User: What surface does this minibinder cover on its target, a YceI family protein?

Target sequence: MLTEETVAGTWDLAIATPVGRIAAVIELRYVEGVLTGSARGAGEEVPLDGLVLSGDRLTWKQAVTRPMRLNLAFDVTVTGDTLTGSSRAGRLPASRVSGRRRTAGGAGGAGGAGAGGELRS

Starting binder: EIEFEDLNFEKMSKEELKSLAKEFDREIKEILKEKKKSGKTATLSYSEKFVYNYFLSVLFSALEKKENQ

Folding the sequences together gives this model.
């Protein structure tokens, strides 16, 4: 059973493109009843725009400006401690998105993608 | 400001795709050079990786289709 608080937390995401994998850490939290979040990876942190949870479906957007402008739309389904879905930019091929909720103990999973990543920018 | 979504790789000639790839490579090298000069690790940021990976995947797909014609 999913509630608004159920999706809150830290998530380790992988975005599979045909030429490589992009790793990110997603933070989701409720601020005054509004679901908000950010994405961190490779020394960068950006806000998740237009974040909406409808049932088990979570959608948001991200705009990138360098080296070229790209408007990304993420559309994922949250099932317990996993999420699966896609990342799409206009008519470009979709990338598969998968993710897992980060557990407090970090048992066996962390590798180089630990919580707290690069916070300096 | 170039909008990636406005590029139609399928309609570009092989020569146009190669020219675009050269310009893109130049921009990537400049970004990495700036990071080296600032003392940072010369790697693409999270956001830059999206553009890089999408560009390469669409470019490779378009070039492969032209080779199979």
């Amino acid at each position: 059973m999913l509630t608004e608080e159920t999706v809150a937390g830290t998530w380790d995401l992988a975005i599979a493109t045909p030429v490589g994998r992009i790793a990110a850490v997603i933070e989701l939290r409720y601020v005054e009843g509004v679901l908000t979040g950010s994405a961190r990876g490779a020394g960068e942190e950006v806000p998740l725009d237009g974040l909406v949870l409808s049932g088990d479906r979570l959608t948001w957007k991200q705009a990138v400006t360098r080296p070229m402008r790209l408007n990304l739309a993420f559309d994922v389904t949250v099932t317990g401690d996993t999420l699966t879905g896609s990342s799409r930019a206009g008519r470009l091929p979709a990338s598969r998105v998968s993710g897992r909720r980060r557990t407090a103990g970090g048992a066996g999973g962390a590798g180089g993608a630990g919580a707290g990543g690069e916070l300096r920018s | 400001e170039i909008e990636f979504e406005d590029l139609n790789f399928e309609k570009m000639s092989k020569e146009e795709l190669k020219s675009l790839a050269k310009e893109f490579d130049r921009e990537i090298k400049e970004i990495l050079k700036e990071k080296k000069k600032s003392g940072k690790t010369a790697t693409l940021s999270y956001s830059e990786k999206f553009v890089y990976n999408y560009f390469l995947s669409v470019l490779f797909s378009a070039l492969e289709k032209k080779e199979n014609q």

Expert: It covers a largely hydrophobic stretch of strands and the loops around them. The binder's second helix lies against the strands, while its first helix and N-terminal loop meet the target loop around Pro67 and Met68. All structures and binding effects here are computed, not measured.

User: Following Y46V/S47R/L56G, how does the binder compare with the starting design?

Expert: It is predicted to bind far worse, with no reliable placement on the target. In the second helix, the binder's Tyr46 originally rests against the target's Ile22, Ala24 and Val46 and hydrogen-bonds to Gln62, while Ser47 bonds to the target's Glu44. Valine lacks tyrosine's reach, arginine may crowd the site, and glycine at 56 may weaken the helix. Their separate effects are unknown.

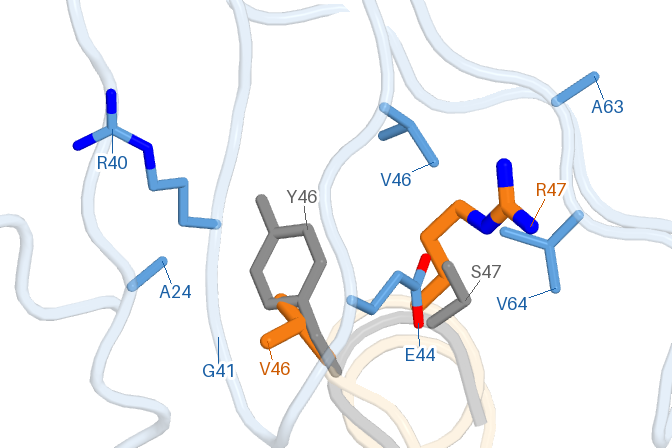
Y46V and S47R near the target's Ala24, Glu44, Val46 and Val64, with old side chains gray, new ones orange and target residues blue. Each close-up shows one of several predicted models, with close polar atoms joined by dashes; the description keeps to bonds found in a majority of the models.

User: Is I2L/K49S/F50M likely to strengthen binding?

Expert: No, it probably weakens it greatly. Met50 still meets the target's Ile15, Ile22, Leu72 and Phe74, as Phe50 does, but a flexible chain may fill that hydrophobic pocket less well than a ring. Ser49 mostly loses the target's Ile22, and Leu2 loses the backbone hydrogen bond to its Arg69.

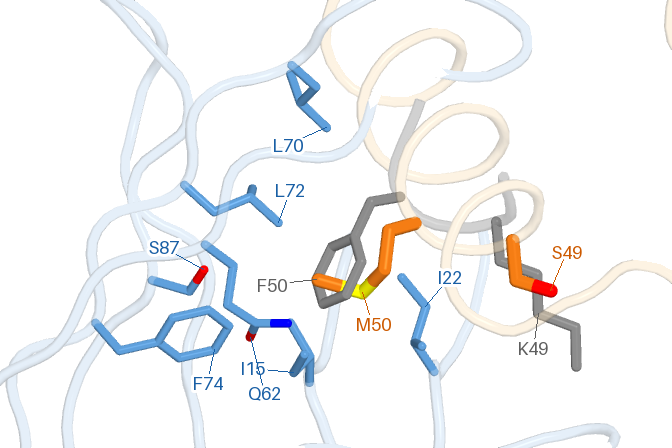
F50M and K49S with the target's Ile15, Ile22, Leu72 and Phe74.

User: In the model, does I28Y/E34Q/V51F tighten or loosen the complex?

Expert: It loosens the modelled complex. On the first helix, Tyr28 gives up isoleucine's contact with the target's Pro67, and neutral Gln34 cannot keep the salt bridge to Arg66. On the second, Phe51 retains the target's Pro67 and Met68 but loses Val64 and Leu70, perhaps because the ring is too big for valine's niche.

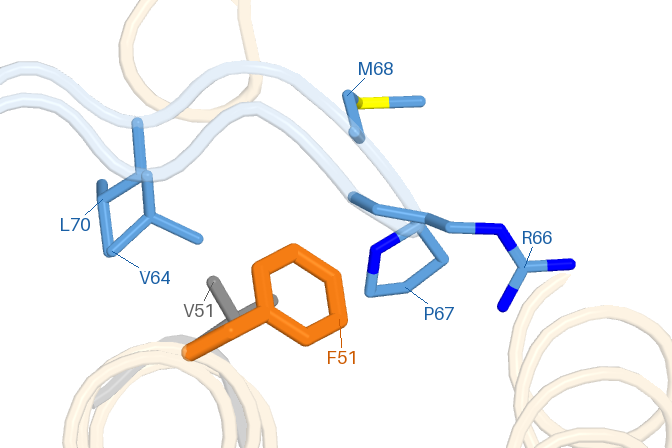
V51F beside the target's Val64, Pro67, Met68 and Leu70.

User: Is the E34A/L44V/Y54F mutant worse at binding than the best design so far?

Expert: Yes, far worse in the prediction, which finds no dependable complex. Ala34 cannot pair with the target's Arg66, and Phe54 lacks the hydroxyl that bonds to the target's Ser95 and Ser87 backbone. The binder's Leu44, in a loop, only grazes the target to begin with. No single mutation can be blamed.

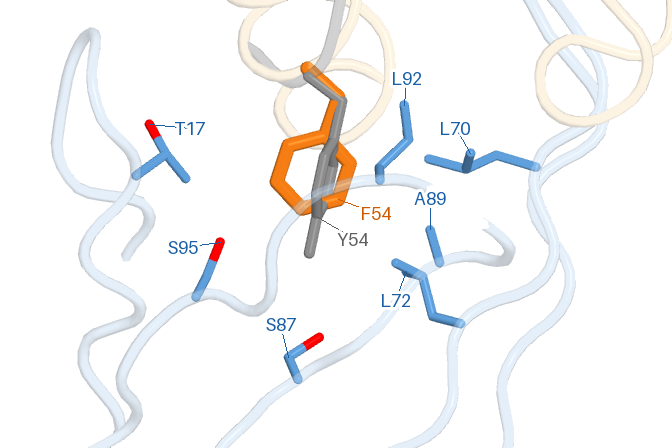
Y54F with the target's Ser87, Leu92 and Ser95.

User: In what direction, if any, would E5N move binding?

Expert: Downward, according to the model. In the binder's N-terminal loop, Glu5 hydrogen-bonds to the target's Asn71. The shorter Asn5 bonds to that residue's backbone and touches Leu70, but the binder's Ile2 loses its backbone bond to the target's Arg69. The new contacts may come at the price of pulling the loop out of line.

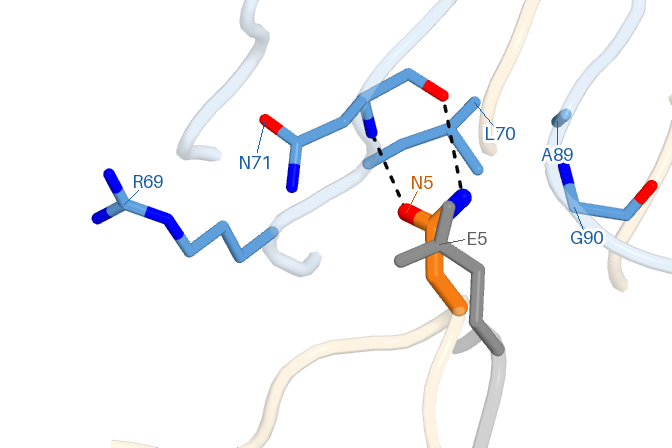
E5N near the target's Arg69, Leu70 and Asn71.

User: Does the E1D/F24L/K49R mutant hold on to the target more tightly?

Expert: Seemingly not; its predicted grip loosens sharply. Asp1 keeps the charge of Glu1 but loses the salt bridge to the target's Arg69, perhaps for lack of reach. Leu24, on the first helix, touches the target's Pro67 but no longer Met68, and Arg49 only skims Ile22. Even conservative substitutions can shed contacts.

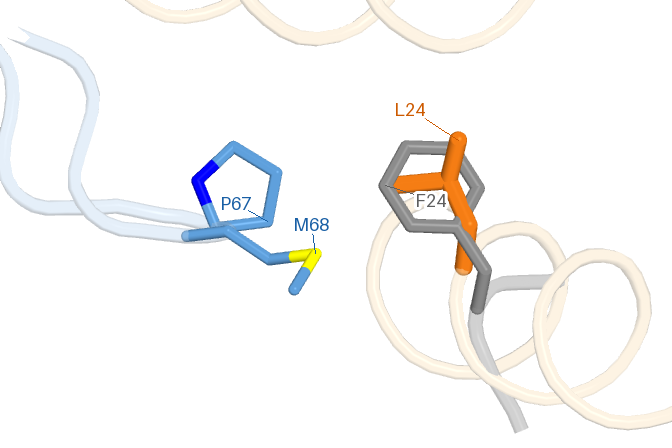
F24L against the target's Pro67 and Met68.

User: Following V58S, how does binding compare with the best design so far?

Expert: It is predicted to be worse. The binder's Val58, further along the second helix, leans on the target's Pro93, whereas serine merely brushes Leu92. A small polar side chain probably covers this nonpolar loop poorly.

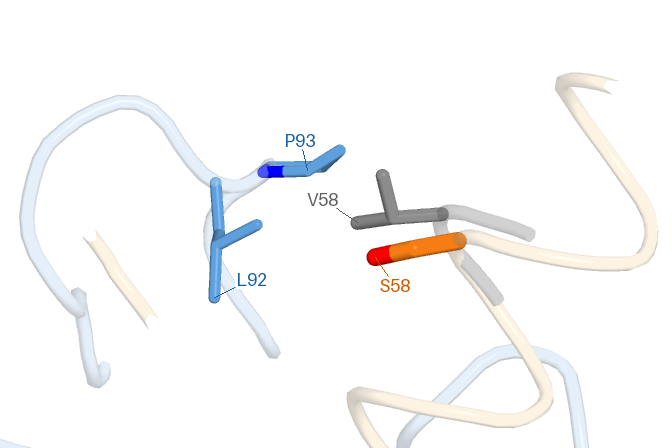
V58S beside the target's Leu92 and Pro93.

User: Is F4V likely to strengthen binding?

Expert: No, it probably weakens it. From the N-terminal loop, the binder's Phe4 spans the target's Met68, Leu70 and Leu92. Valine keeps Met68, Leu70 and the backbone bond to Arg69 but falls short of Leu92. The binder's Val58 picks up that leucine, apparently without making up for the ring.

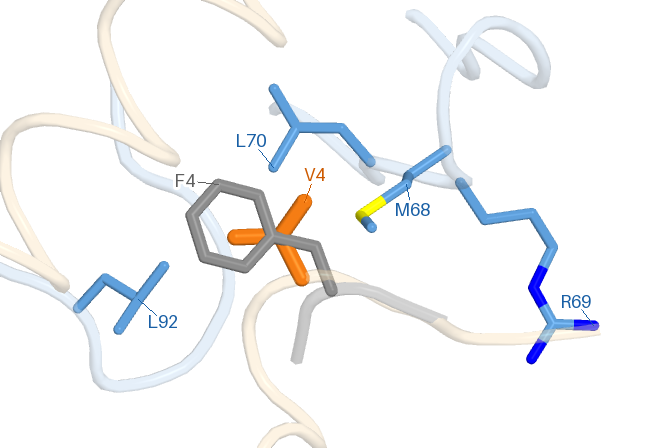
F4V among the target's Met68, Arg69, Leu70 and Leu92.

User: Does E3N tighten or loosen the modelled complex?

Expert: Neither; predicted binding is about the same. The binder's Glu3 lies along the target's Arg69 and forms a salt bridge with it. Asparagine keeps the contact without the charge, so this bridge seems to add little, perhaps because water competes for it.

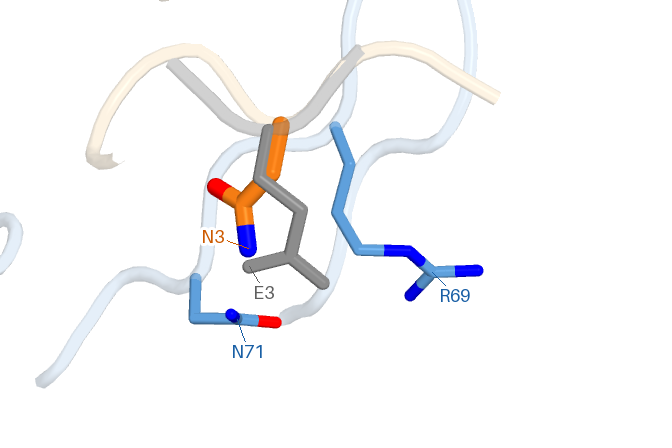
E3N near the target's Arg69 and Asn71.

User: Is the I2K/E48G/F50I mutant worse at binding than the best design so far?

Expert: Yes, it is computed to be worse. Lys2 loses the target's Met68 and the backbone bond to Arg69, whose positive charge may repel it. Gly48 has no side chain to lay on the target's Pro67, and Ile50 stays in the hydrophobic pocket but no longer reaches Phe74. Any of these could contribute.

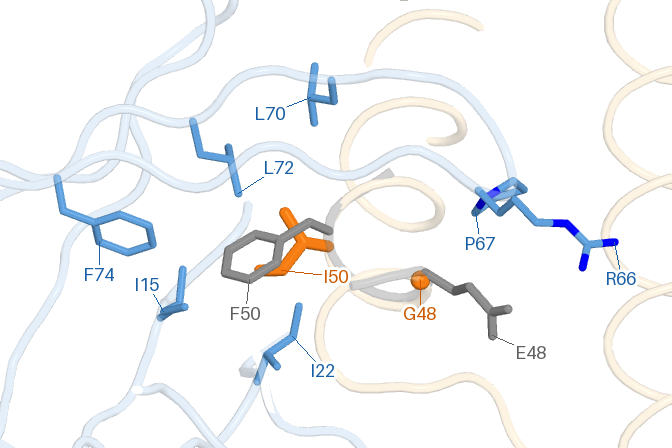
F50I and E48G with the target's Ile15, Ile22, Pro67, Leu72 and Phe74.

User: Which way, if any, would F24M move binding?

Expert: Downward, in the prediction. Methionine touches the target's Pro67 and Met68 just as Phe24 does, so the local contacts don't explain it. Further off, the binder's Lys49 loses the target's Ile22, and its Asn53 loses Thr17. The rigid ring may help position the helices.

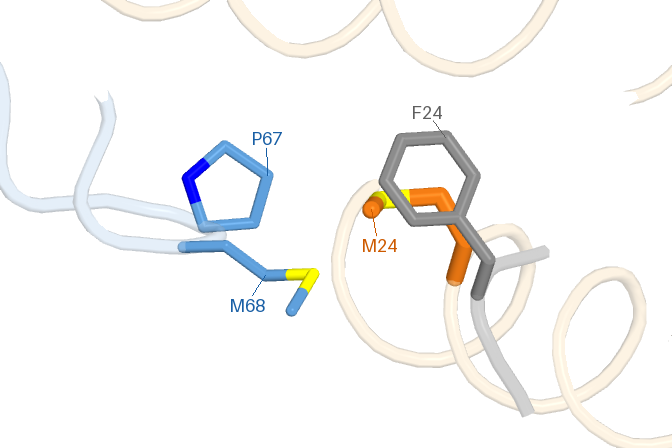
F24M against the target's Pro67 and Met68.

User: Does the L7F/V51A/N53L mutant hold on more tightly?

Expert: Seemingly not; its predicted grip is far weaker, and where it sits becomes uncertain. Alanine would fill less of Val51's niche among the target's Val64, Pro67, Met68 and Leu70. Leucine cannot make Asn53's hydrogen bonds to the target's Thr17 and Gly20 backbone. Phe7 adds bulk to the binder's N-terminal loop.

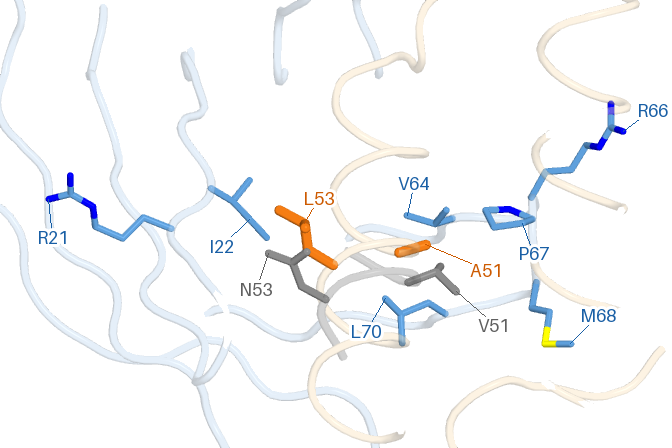
N53L and V51A with the target's Arg21, Ile22, Val64, Pro67, Met68 and Leu70.

User: Following L7F alone, how does the binder compare with the best design so far?

Expert: It is predicted to bind far worse. Phe7 presses on the target's Met68, which Leu7 hardly reaches, but the binder's Ile2 and Val51 both lose that methionine, and Glu48 loses the target's Pro67. The ring seems to displace its neighbours. This mutation alone could explain much of the previous result.

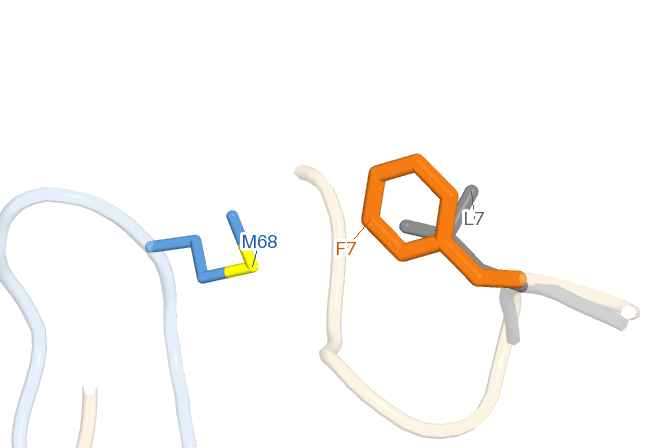
L7F next to the target's Met68.

User: Is E1F/I2L/F24I likely to strengthen binding?

Expert: No, it probably weakens it a great deal. Phe1 trades a salt bridge for packing against the target's Arg69, and Leu2 this time preserves isoleucine's contacts. Ile24 keeps the target's Met68 but loses Pro67, and nearby binder residues slip off the target's Val64, Arg66 and Pro67. That fits a supporting role for Phe24, without isolating it.

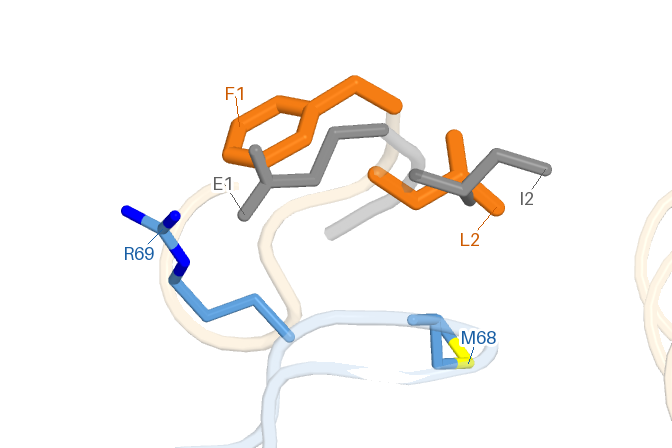
E1F and I2L beside the target's Met68 and Arg69.

User: In the model, does E5Y/F24K/E48F tighten or loosen the complex?

Expert: It loosens the modelled complex greatly, leaving no trustworthy arrangement to inspect. Lys24 would put a charge against the target's nonpolar Pro67 and Met68. Rings at binder positions 5 and 48 may also be awkward where the glutamates meet the target's Asn71 and Pro67.

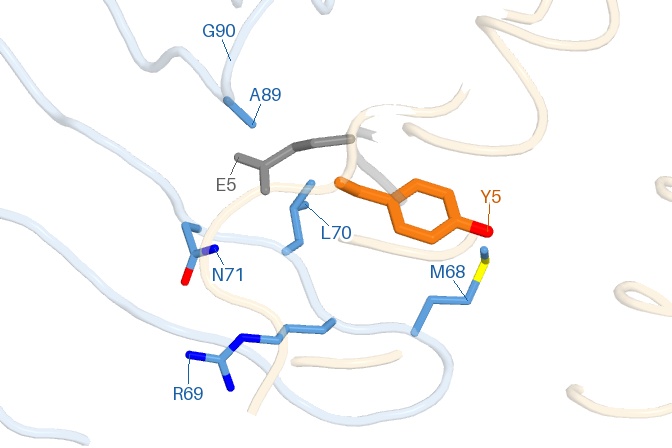
E5Y near the target's Arg69, Leu70 and Asn71, with the mutant laid onto the earlier design's pose.

User: Is the E1N/S45M/N53H mutant worse at binding than the best design so far?

Expert: No, it is predicted to be far better, and it becomes the best design so far. His53 keeps asparagine's hydrogen bond to the target's Thr17, and its ring extends the packing to Gly20, Arg21 and Ile22. Met45, just before the second helix, gives up serine's bond to the target's Glu44 but lies across Ala39, Arg40 and Gly41. Asn1 touches the target's Arg69 without a salt bridge, while the binder's Lys35 gains one with the target's Glu44. Broader packing plausibly helps, though the mutations share the credit.

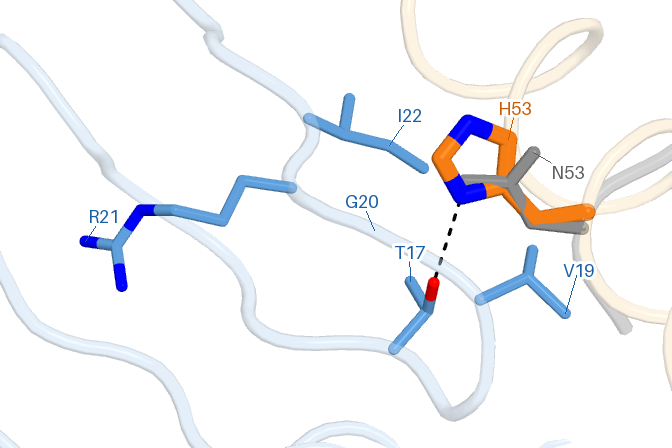
N53H with the target's Thr17, Val19, Gly20, Arg21 and Ile22.

User: On top of those mutations, in what direction would F50A move binding?

Expert: Steeply downward, in the model. The binder's Phe50 now sits among the target's Ile15, Ile22, Leu72, Phe74 and Ser87. Alanine keeps only Ile22, and the binder shifts on the target, losing Ile2's backbone bond to the target's Arg69. As a lone mutation, this points to the ring as an anchor.

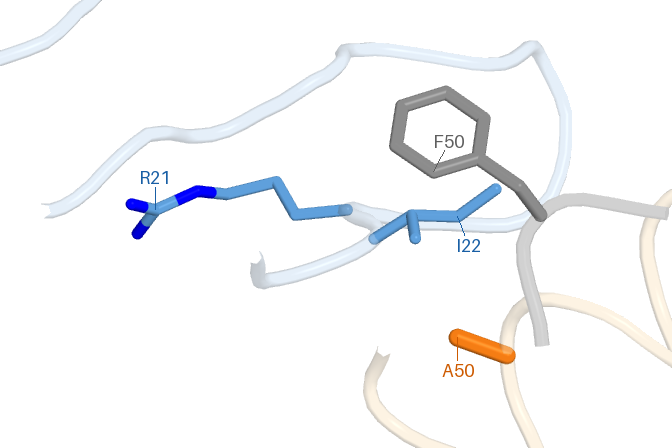
F50A near the target's Arg21 and Ile22, with the old binder laid onto the new pose.

User: Does the I2Y/K35Y/H53T mutant hold on more tightly?

Expert: Seemingly not; its predicted grip loosens drastically, with no convincing fit. Tyr35 cannot keep lysine's salt bridge to the target's Glu44, and threonine is probably too short to cover the target's Thr17 to Ile22 stretch as His53 does. Tyr2 might disturb the backbone pairing with the target's Arg69. The causes can't be separated.

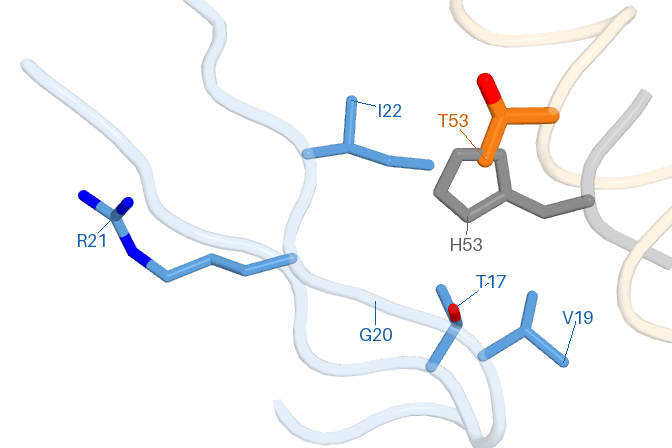
H53T with the target's Thr17, Val19, Gly20 and Ile22.

User: Following Y54Q, how does the binder compare with the best design so far?

Expert: It is predicted to bind better, so the mutation is kept. At this stage the binder's Tyr54 touches the target's Pro18, Leu92 and Pro93, and hydrogen-bonds to Ser95 and the Pro93 backbone. Gln54 gives up those bonds and lies against Leu70, Ala89 and Leu92. Elsewhere, the binder's Ile2 regains the target's Met68, and Asn1 bonds to the target's Thr65 backbone. The slimmer side chain may let the binder settle more snugly. Tyrosine's hydroxyl appears dispensable here, which cautions against blaming its loss for the E34A/L44V/Y54F result.

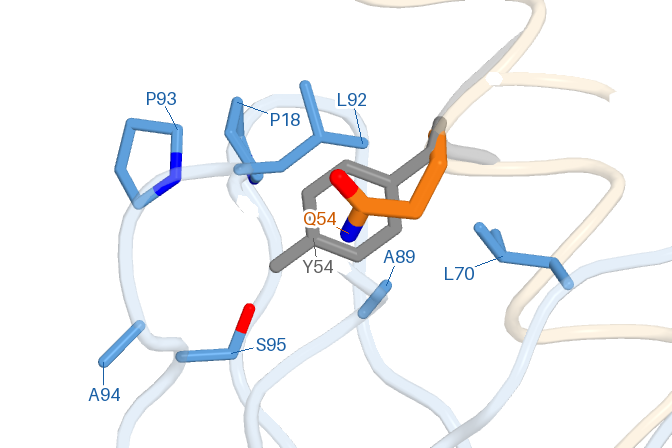
Y54Q among the target's Leu70, Ala89, Leu92, Pro93 and Ser95.

User: Which design is best overall?

Expert: The one carrying E1N/S45M/N53H/Y54Q. It is predicted to bind far better than the start, with a confidently modelled interface.

Final binder: NIEFEDLNFEKMSKEELKSLAKEFDREIKEILKEKKKSGKTATLMYSEKFVYHQFLSVLFSALEKKENQ

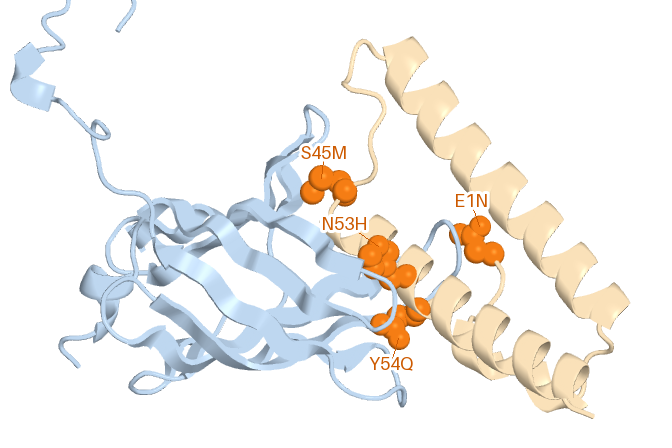
The whole final complex, with the target pale blue, the binder pale orange and side chains that differ from the start as orange spheres.

User: What does this target want from a binder?

Expert: The predictions favor a large hydrophobic ring at binder position 50, filling the pocket of the target's Ile15, Ile22, Leu72 and Phe74. Around the target's Pro67, Met68 and Leu70, they favor phenylalanines at binder positions 4 and 24, with backbone pairing to the target's Arg69. Position 58 suits a nonpolar side chain, position 5 prefers glutamate to asparagine, and position 54 prefers glutamine to tyrosine.

Met45 and His53, which spread over the target's strands and loops, are favored as a set with Asn1. The binder's Tyr46 and compact Val51 also look worth keeping, although they change only alongside other mutations. The charge at position 3 appears optional.

The predictions argue against shrinking the hydrophobic anchors, crowding the target's Met68 with a ring at binder position 7, or accepting a new contact that costs the neighbouring residues theirs.